Mutating an antibody against a DUF3846 domain protein

The target was a small protein containing DUF3846, a domain of unknown function. The site on it combined exposed aromatic and aliphatic side chains with clusters of acidic ones, spread over strands, helices and loops. All structures and outcomes here were computed, and none was measured in the laboratory.

The target sequence: MFYVLINSKGIDIRESKKMLTLKEMQNLVGIEGEPAYIEVASYQSFSDKSITMICDEEFLMKECQPTCKTIEGTVIHGQVLIVGTNAKKDDFDLLTGEQVLIVRREVLLARLLRPR

The starting antibody Fv: VH: EVKLLESGGGLVQPGGSQKLSCAASGFSLFFFRMSWVRQAPGKGLEWIGEINNIYRTINYTPSLKDKFIISRDNAKNTLYLQMSKVRSEDTALYYCARGHLGALRYWGQGTTLTVSS VL: DIVMTQAAFSNPVTLGTSASISCRSSKSFSNSKESKYFYWYLQKPGQSPQLLIYQLSERASGVPDRFSSSGSGTDFTLRISRVEAEDVGVYYCAQNFQRLITFGGGTKLEIK

In silico complex, binder last:
């Protein structure tokens, strides 16, 4: 089973046997060595409705690069965590290999055009 | 499609208690910050508080924390606002709202509480 | 509590001209990070509030580019270029510093 991290370097697919804890998710999304206050940035926007995108709620208040766009065009900065959700359960789930392929195909990457 | 439907308003005597509901559809309450906001007749918006179900935290406007209790029932996908010792100044339209990136992005139509004098 | 102050009415504007709505904060939002705890909402007559601007200057989905917002310190401004009849309503500023939301008193946009 998998989860996906997106950062300024691209898509990082990681294997895991157990679902991430809240603390682990906060650390994975965290910016500048601080655990994030995480938020669902994109809910049911993939063709598989159980795939969701998690970001740092306060990413605009921190020094971090653009990484993703939502389907509505919102640019998200910093590390983005992509996992599953179950709308019938109040829980996050790991992704299957098939869901990872959907993420790779459908995720909208953002690029910083103007480093000096 | 995100929908929020408030209910439980109506006429209440001064000093009484009331419980308002917000039925959510199109999403699970667990994954989102939810707020209550009220608006007295002819007045502005007043944020009462929020619940963040991922973190199991509840924050209130400090002056209101002894008056209101925010709670939820995940099985019914419903948010609640319990109030006690109501006064005439609690007469208002009560909204629930779903948070997104620090904003209140989705709002219900509200339910009216009227405190008789 | 952080108090947000707005005039109750804008100066009346002619359709197709620009309007400005001011908001003043009791807290100084003194750097670019803190200024992003700032928001604008519109409440049209008989409707629920709707989000216009989040995190100082970002337009919510479906908000036309004739709406813009800026500010720093204690002073914040919403500008509406080429005002249309559908822009009538009450505009609320808000802040959410430390996850506590306060709204301004609202400014009613008036058309001549």
């Amino acid at each position: 089973m998998f989860y996906v991290l997106i950062n300024s370097k691209g898509i990082d697919i990681r294997e895991s046997k157990k679902m991430l804890t809240l603390k682990e998710m906060q650390n994975l999304v965290g910016i500048e060595g601080e655990p994030a206050y995480i938020e669902v940035a994109s809910y049911q926007s993939f063709s598989d409705k159980s795939i969701t995108m998690i970001c740092d709620e306060e990413f605009l208040m921190k020094e971090c690069q653009p990484t993703c766009k939502t389907i509505e065009g919102t640019v998200i900065h910093g590390q983005v965590l992509i996992v599953g959700t179950n709308a019938k359960k109040d829980d996050f789930d790991l992704l299957t290999g098939e869901q990872v392929l959907i993420v790779r195909r459908e995720v909208l990457l953002a690029r910083l055009l103007r480093p000096r | 499609e995100v929908k929020l439907l408030e209910s439980g308003g109506g006429l209440v005597q001064p000093g009484g208690s009331q419980k308002l509901s917000c039925a959510a559809s199109g999403f699970s309450l667990f994954f989102f910050r939810m707020s209550w906001v009220r608006q007295a007749p002819g007045k502005g918006l007043e944020w009462i508080g929020e619940i963040n179900n991922i973190y199991r935290t509840i924050n209130y406007t400090p002056s209101l924390k002894d008056k209101f209790i925010i709670s939820r029932d995940n099985a019914k996908n419903t948010l609640y606002l319990q109030m006690s010792k109501v006064r005439s100044e609690d007469t208002a339209l009560y909204y629930c709202a779903r948070g997104h990136l620090g904003a209140l992005r989705y709002w219900g139509q509200g339910t009216t509480l009227t405190v008789s004098s | 509590d952080i108090v947000m102050t707005q005039a109750a009415f804008s100066n009346p504007v002619t359709l197709g001209t620009s309007a400005s709505i001011s908001c003043r904060s009791s807290k100084s939002f003194s750097n670019s990070k803190e200024s992003k705890y700032f928001y604008w909402y519109l409440q049209k007559p008989g409707q629920s509030p709707q989000l216009l601007i989040y995190q100082l200057s970002e337009r919510a989905s479906g908000v036309p580019d004739r709406f813009s917002s800026s500010g720093s310190g204690t002073d914040f401004t919403l500008r509406i270029s080429r005002v249309e009849a559908e822009d009538v309503g009450v505009y609320y500023c808000a802040q959410n510093f430390q996850r506590l939301i306060t709204f301004g008193g609202g400014t009613k946009l008036e058309i001549k």

Antibody residues carry the prefix H: for the heavy chain or L: for the light chain, and are numbered sequentially along each chain, without a standard antibody scheme. Residues with no prefix belong to the target. Each candidate was made from the best design so far and compared with it.

The first candidate changed L:arginine 99 to lysine, in CDR-L3, and ranked about the same. Arginine had rested against Tyr37 and formed a salt bridge with Glu58. Lysine did both and also reached Glu57, suggesting that either positive side chain suited this acidic patch. The starting design was retained.

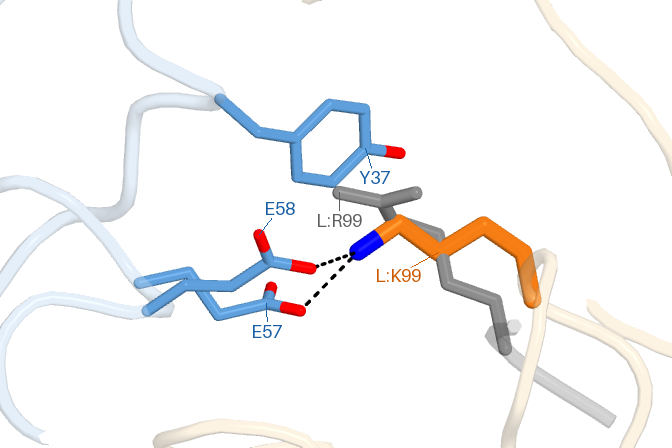
L:arginine 99 to lysine near Tyr37, Glu57 and Glu58, with the old side chain gray, the new one orange and target residues blue. Throughout, dashed lines are the polar contacts of just the one model drawn; the description keeps to bonds found in a majority of the models.

The next combined H:tyrosine 55 to threonine in CDR-H2 with L:lysine 36 to isoleucine and L:tyrosine 37 to histidine in CDR-L1. It was predicted to bind far more weakly and was dropped. H:Tyr55 had lain against Leu22, Gln26, Tyr37 and Ile38, hydrogen bonding to Gln26 and the Ile38 backbone. L:Lys36 had touched Leu60 and Met61, while L:Tyr37 touched Met61 and hydrogen bonded to Glu58. The mutant could not be placed reliably on the target, so neither its contacts nor the mutation responsible could be identified.

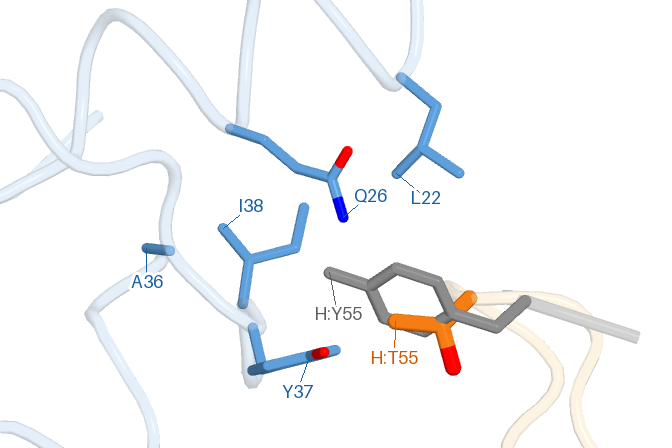
H:tyrosine 55 to threonine, shown with Leu22, Gln26, Tyr37 and Ile38.

Changing H:phenylalanine 31 to tyrosine, in CDR-H1, left the ranking essentially unchanged. The ring shifted from Asp91 and Phe92 toward Val40, Tyr43 and Thr52, staying against Thr85 and adding a hydrogen bond to it. This looked like an even trade, and phenylalanine stayed.

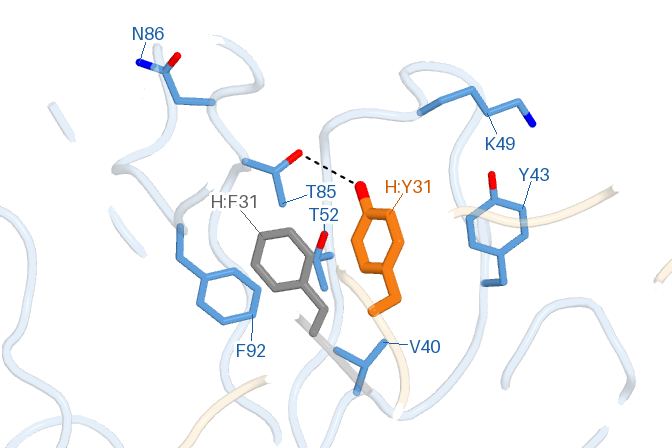
H:tyrosine 31 in place of phenylalanine, among Val40, Tyr43, Thr52, Thr85 and Phe92.

In the same loop, H:phenylalanine 27 to asparagine was comparable by the score and was not adopted. Asparagine still touched Tyr43 and added a hydrogen bond to it, while the backbone of H:Ser28 lost its own. An aromatic ring appeared dispensable here.

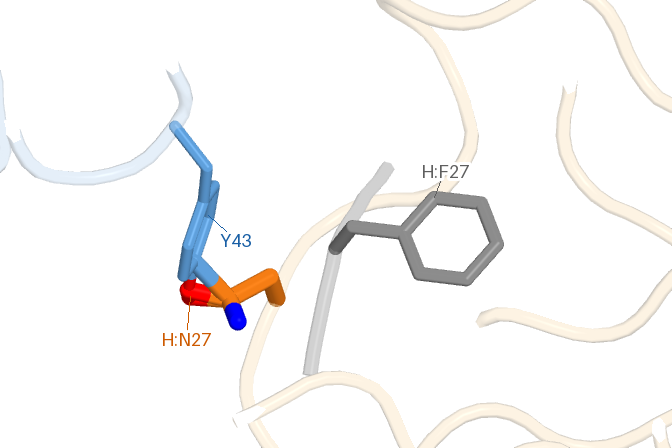
H:phenylalanine 27 to asparagine beside Tyr43.

A candidate carrying L:lysine 33 to tryptophan in CDR-L1, L:tyrosine 54 to glutamate in the framework and L:arginine 99 to valine ranked worse and was set aside. Tryptophan lay against Leu60 and Glu63, whereas lysine had touched Met61. Position L:54 only grazed Thr74 either way. Valine lost the arginine's contact with Tyr37 and its salt bridge to Glu58. Removing positive charges and adding a negative one plausibly suited this acidic surface poorly, though the effects could not be separated.

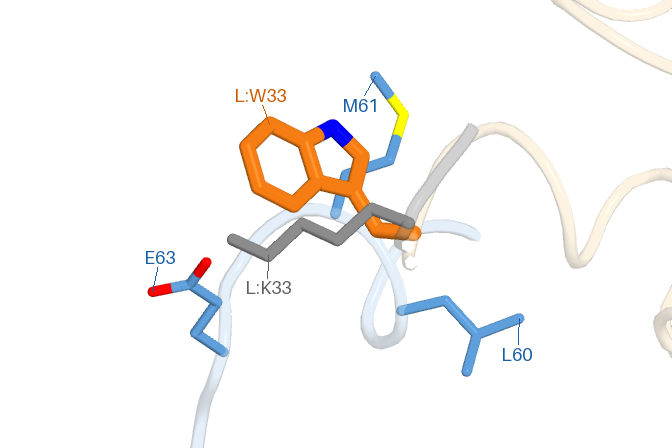
L:lysine 33 to tryptophan near Leu60, Met61 and Glu63, with the old antibody overlaid on the new pose.

With H:asparagine 52 to arginine, in CDR-H2, predicted binding hardly moved. A hydrogen bond to Tyr37 gave way to a salt bridge with Glu57, but H:Tyr55 lost its hydrogen bond to Gln26 and its packing against Ile38. Gain and loss may have cancelled, and asparagine remained.

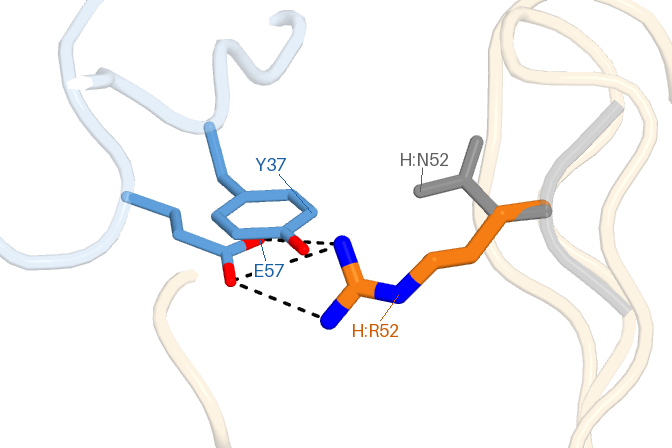
H:asparagine 52 to arginine, with Tyr37 and Glu57.

The combination of H:leucine 101 to arginine in CDR-H3, L:lysine 33 to isoleucine and L:tyrosine 54 to asparagine was far inferior by the score and was discarded. Arginine kept the leucine's backbone hydrogen bond to Glu39 and its contact with Phe59, but no longer packed against Glu39 and formed no salt bridge. L:Ile33 only brushed Met61, L:Asn54 lost the faint contact with Thr74, and CDR-H1 contacts shifted. An unpaired charge beside Phe59 may have been costly, but no candidate tested it alone.

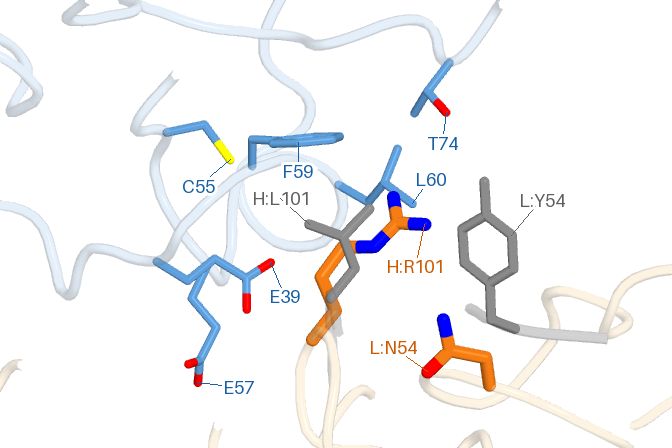
H:leucine 101 to arginine and L:tyrosine 54 to asparagine, with Glu39, Glu57, Phe59 and Thr74.

Next came H:serine 28 to alanine and H:phenylalanine 30 to tyrosine, both in CDR-H1, with L:arginine 99 to leucine. Predicted binding was weaker, so the starting design stood. Alanine lost the serine's hydrogen bonds to Tyr43 and Asp90, while tyrosine stayed against Asp90 and gained a hydrogen bond to its backbone. Leucine preserved the Tyr37 contact but could not pair with Glu58. The lost polar interactions probably outweighed the new one.

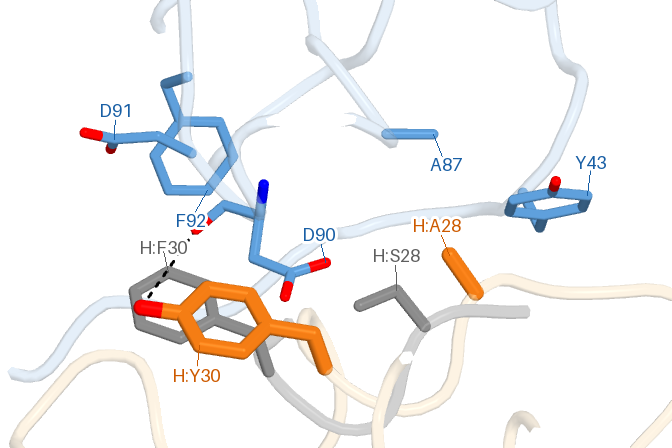
H:serine 28 to alanine and H:phenylalanine 30 to tyrosine, near Tyr43, Asp90 and Phe92.

Another candidate joined H:arginine 33 to lysine in CDR-H1, H:glycine 102 to leucine in CDR-H3 and L:glutamate 58 to glutamine in CDR-L2. It ranked better and became the best design so far. Lysine preserved the salt bridge to Glu57, and leucine packed against Glu57 where glycine had scarcely reached. Glutamine kept the Leu60 contact while removing a negative charge. L:Lys36 also gained a hydrogen bond to the Leu60 backbone, though H:Asn52 lost its bond to Tyr37. Fuller packing and less repulsion were both plausible reasons, and all three mutations were carried forward.

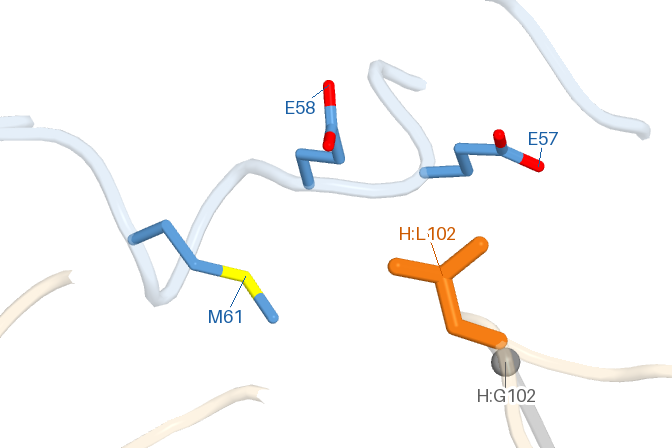
H:glycine 102 to leucine beside Glu57, Glu58 and Met61.

On this background, H:phenylalanine 31 to leucine, H:phenylalanine 32 to isoleucine and H:leucine 101 to phenylalanine together made no clear difference to the ranking. In CDR-H1, H:Leu31 kept Thr85 and Phe92 but lost Asp90 and Asp91, and H:Ile32 kept Val40 but lost Tyr43. The ring at H:101 retained the leucine's contacts and added packing against Glu39, Cys55 and Ile76. Gains in one loop may have offset losses in the other, and none of these mutations was kept.

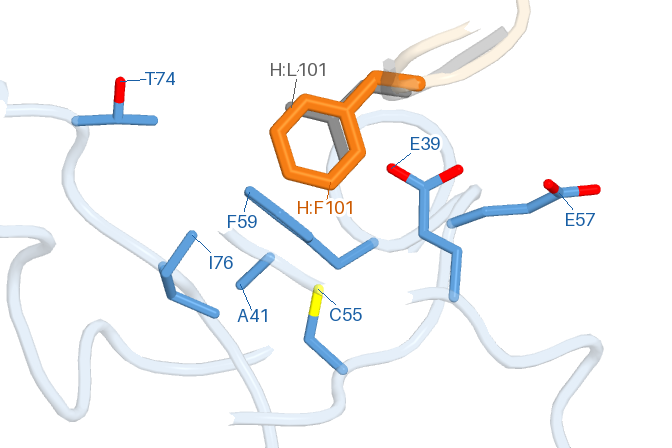
H:leucine 101 to phenylalanine among Glu39, Cys55, Glu57, Phe59 and Ile76.

Mutating L:serine 61 to tyrosine, in CDR-L2, gave similar predicted binding and was not pursued. Both residues merely skimmed Glu72, so the larger side chain apparently found little to grip at this edge.

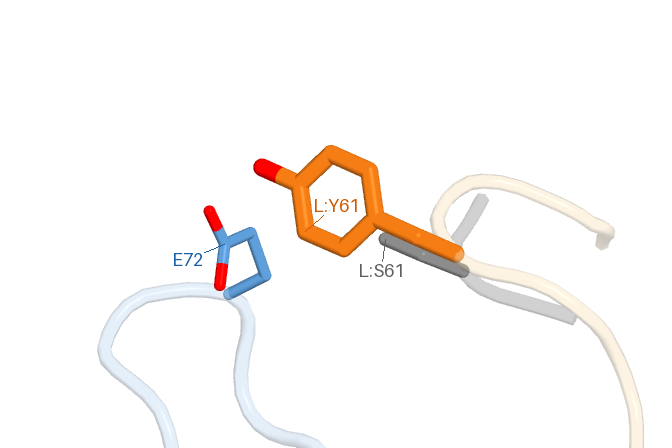
L:serine 61 to tyrosine near Glu72.

A candidate with H:asparagine 52 to lysine, H:leucine 102 back to glycine and L:arginine 99 to lysine ranked level with the best design so far, which stayed. H:Lys52 gained a salt bridge to Glu57, glycine gave up the packing there, and L:Lys99 paired with Glu57 but lost Glu58 and Tyr37. The new bridge may have compensated; in this combination, at least, H:Leu102 was not essential.

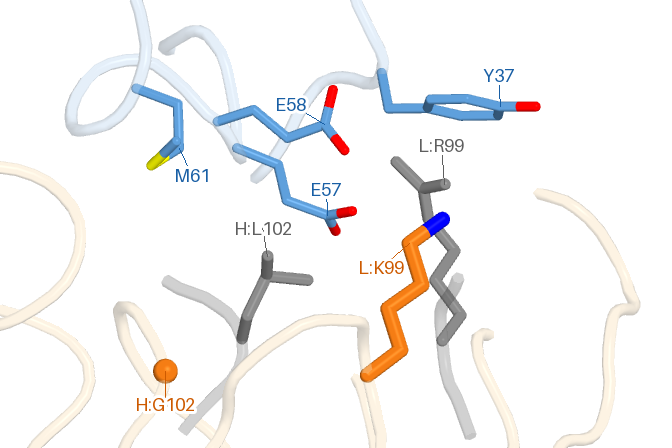
L:arginine 99 to lysine and H:leucine 102 to glycine, with Tyr37, Glu57, Glu58 and Met61.

The single mutation L:lysine 36 to asparagine was predicted to bind more tightly and was carried forward. Asparagine kept the hydrogen bond to the Leu60 backbone and the contact with Met61, while both this position and L:Gln58 stopped packing against Leu60. The contacts did not explain the gain. Possibly a short, neutral amide made that bond at less cost than a flexible, charged lysine.

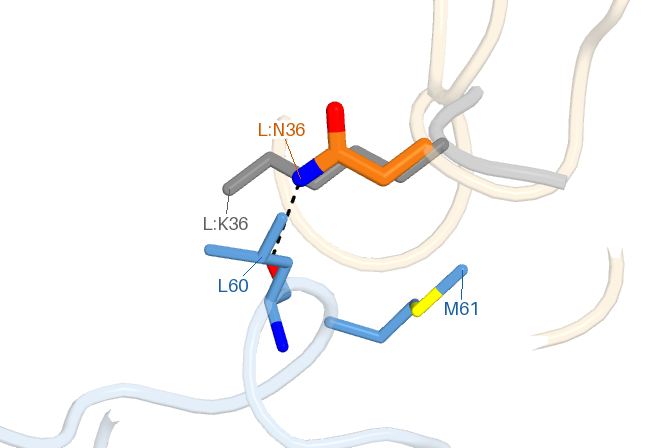
L:lysine 36 to asparagine beside Leu60 and Met61.

Combining H:phenylalanine 27 to isoleucine with the CDR-H2 mutations H:isoleucine 54 to leucine and H:tyrosine 55 to arginine ranked far worse, and the candidate was rejected. H:Ile27 packed against Tyr43, which phenylalanine now only grazed, and H:Leu54 kept the contacts with Ile38, Glu39 and Phe92. Arginine touched and hydrogen bonded to Tyr37 but abandoned Leu22, Gln26 and Ile38. Losing the tyrosine was the likeliest cause, although it was never replaced alone.

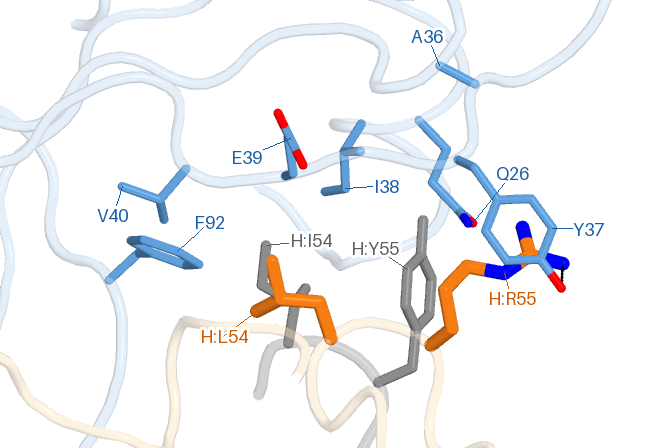
H:tyrosine 55 to arginine and H:isoleucine 54 to leucine, with Gln26, Tyr37, Ile38, Glu39 and Phe92.

The best design overall carried H:Lys33, H:Leu102, L:Asn36 and L:Gln58. It ranked far better than the start, and its interface was predicted with confidence.

Its sequence: VH: EVKLLESGGGLVQPGGSQKLSCAASGFSLFFFKMSWVRQAPGKGLEWIGEINNIYRTINYTPSLKDKFIISRDNAKNTLYLQMSKVRSEDTALYYCARGHLLALRYWGQGTTLTVSS VL: DIVMTQAAFSNPVTLGTSASISCRSSKSFSNSKESNYFYWYLQKPGQSPQLLIYQLSQRASGVPDRFSSSGSGTDFTLRISRVEAEDVGVYYCAQNFQRLITFGGGTKLEIK

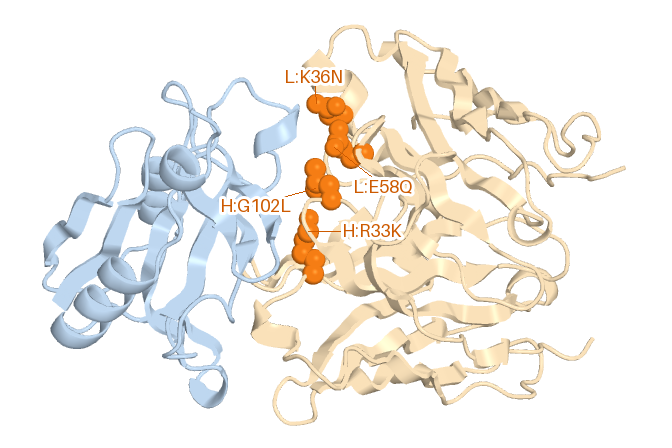
The final complex, with the target pale blue, the antibody pale orange and side chains that differ from the start as orange spheres.

The predictions favored tyrosine at H:55, where a ring could cover Leu22, Tyr37 and Ile38 while the residue hydrogen bonded to Gln26 and the Ile38 backbone. They favored hydrophobic side chains at H:30 to H:32 and H:54, over Val40, Tyr43, Thr85 and Phe92, and at H:101 beside Phe59. Glu57 and Glu58 were best met by lysine or arginine at H:33 and L:99, though an extra positive charge at H:52 brought no clear gain. Around Leu60 and Met61, the preferred design used neutral amides at L:36 and L:58 alongside L:Tyr37 and H:Leu102, with only L:Asn36 shown to help by itself. The changes to avoid, all inferred from combined mutations, were replacing H:Tyr55, putting arginine at H:101 and removing the positive charge at L:99.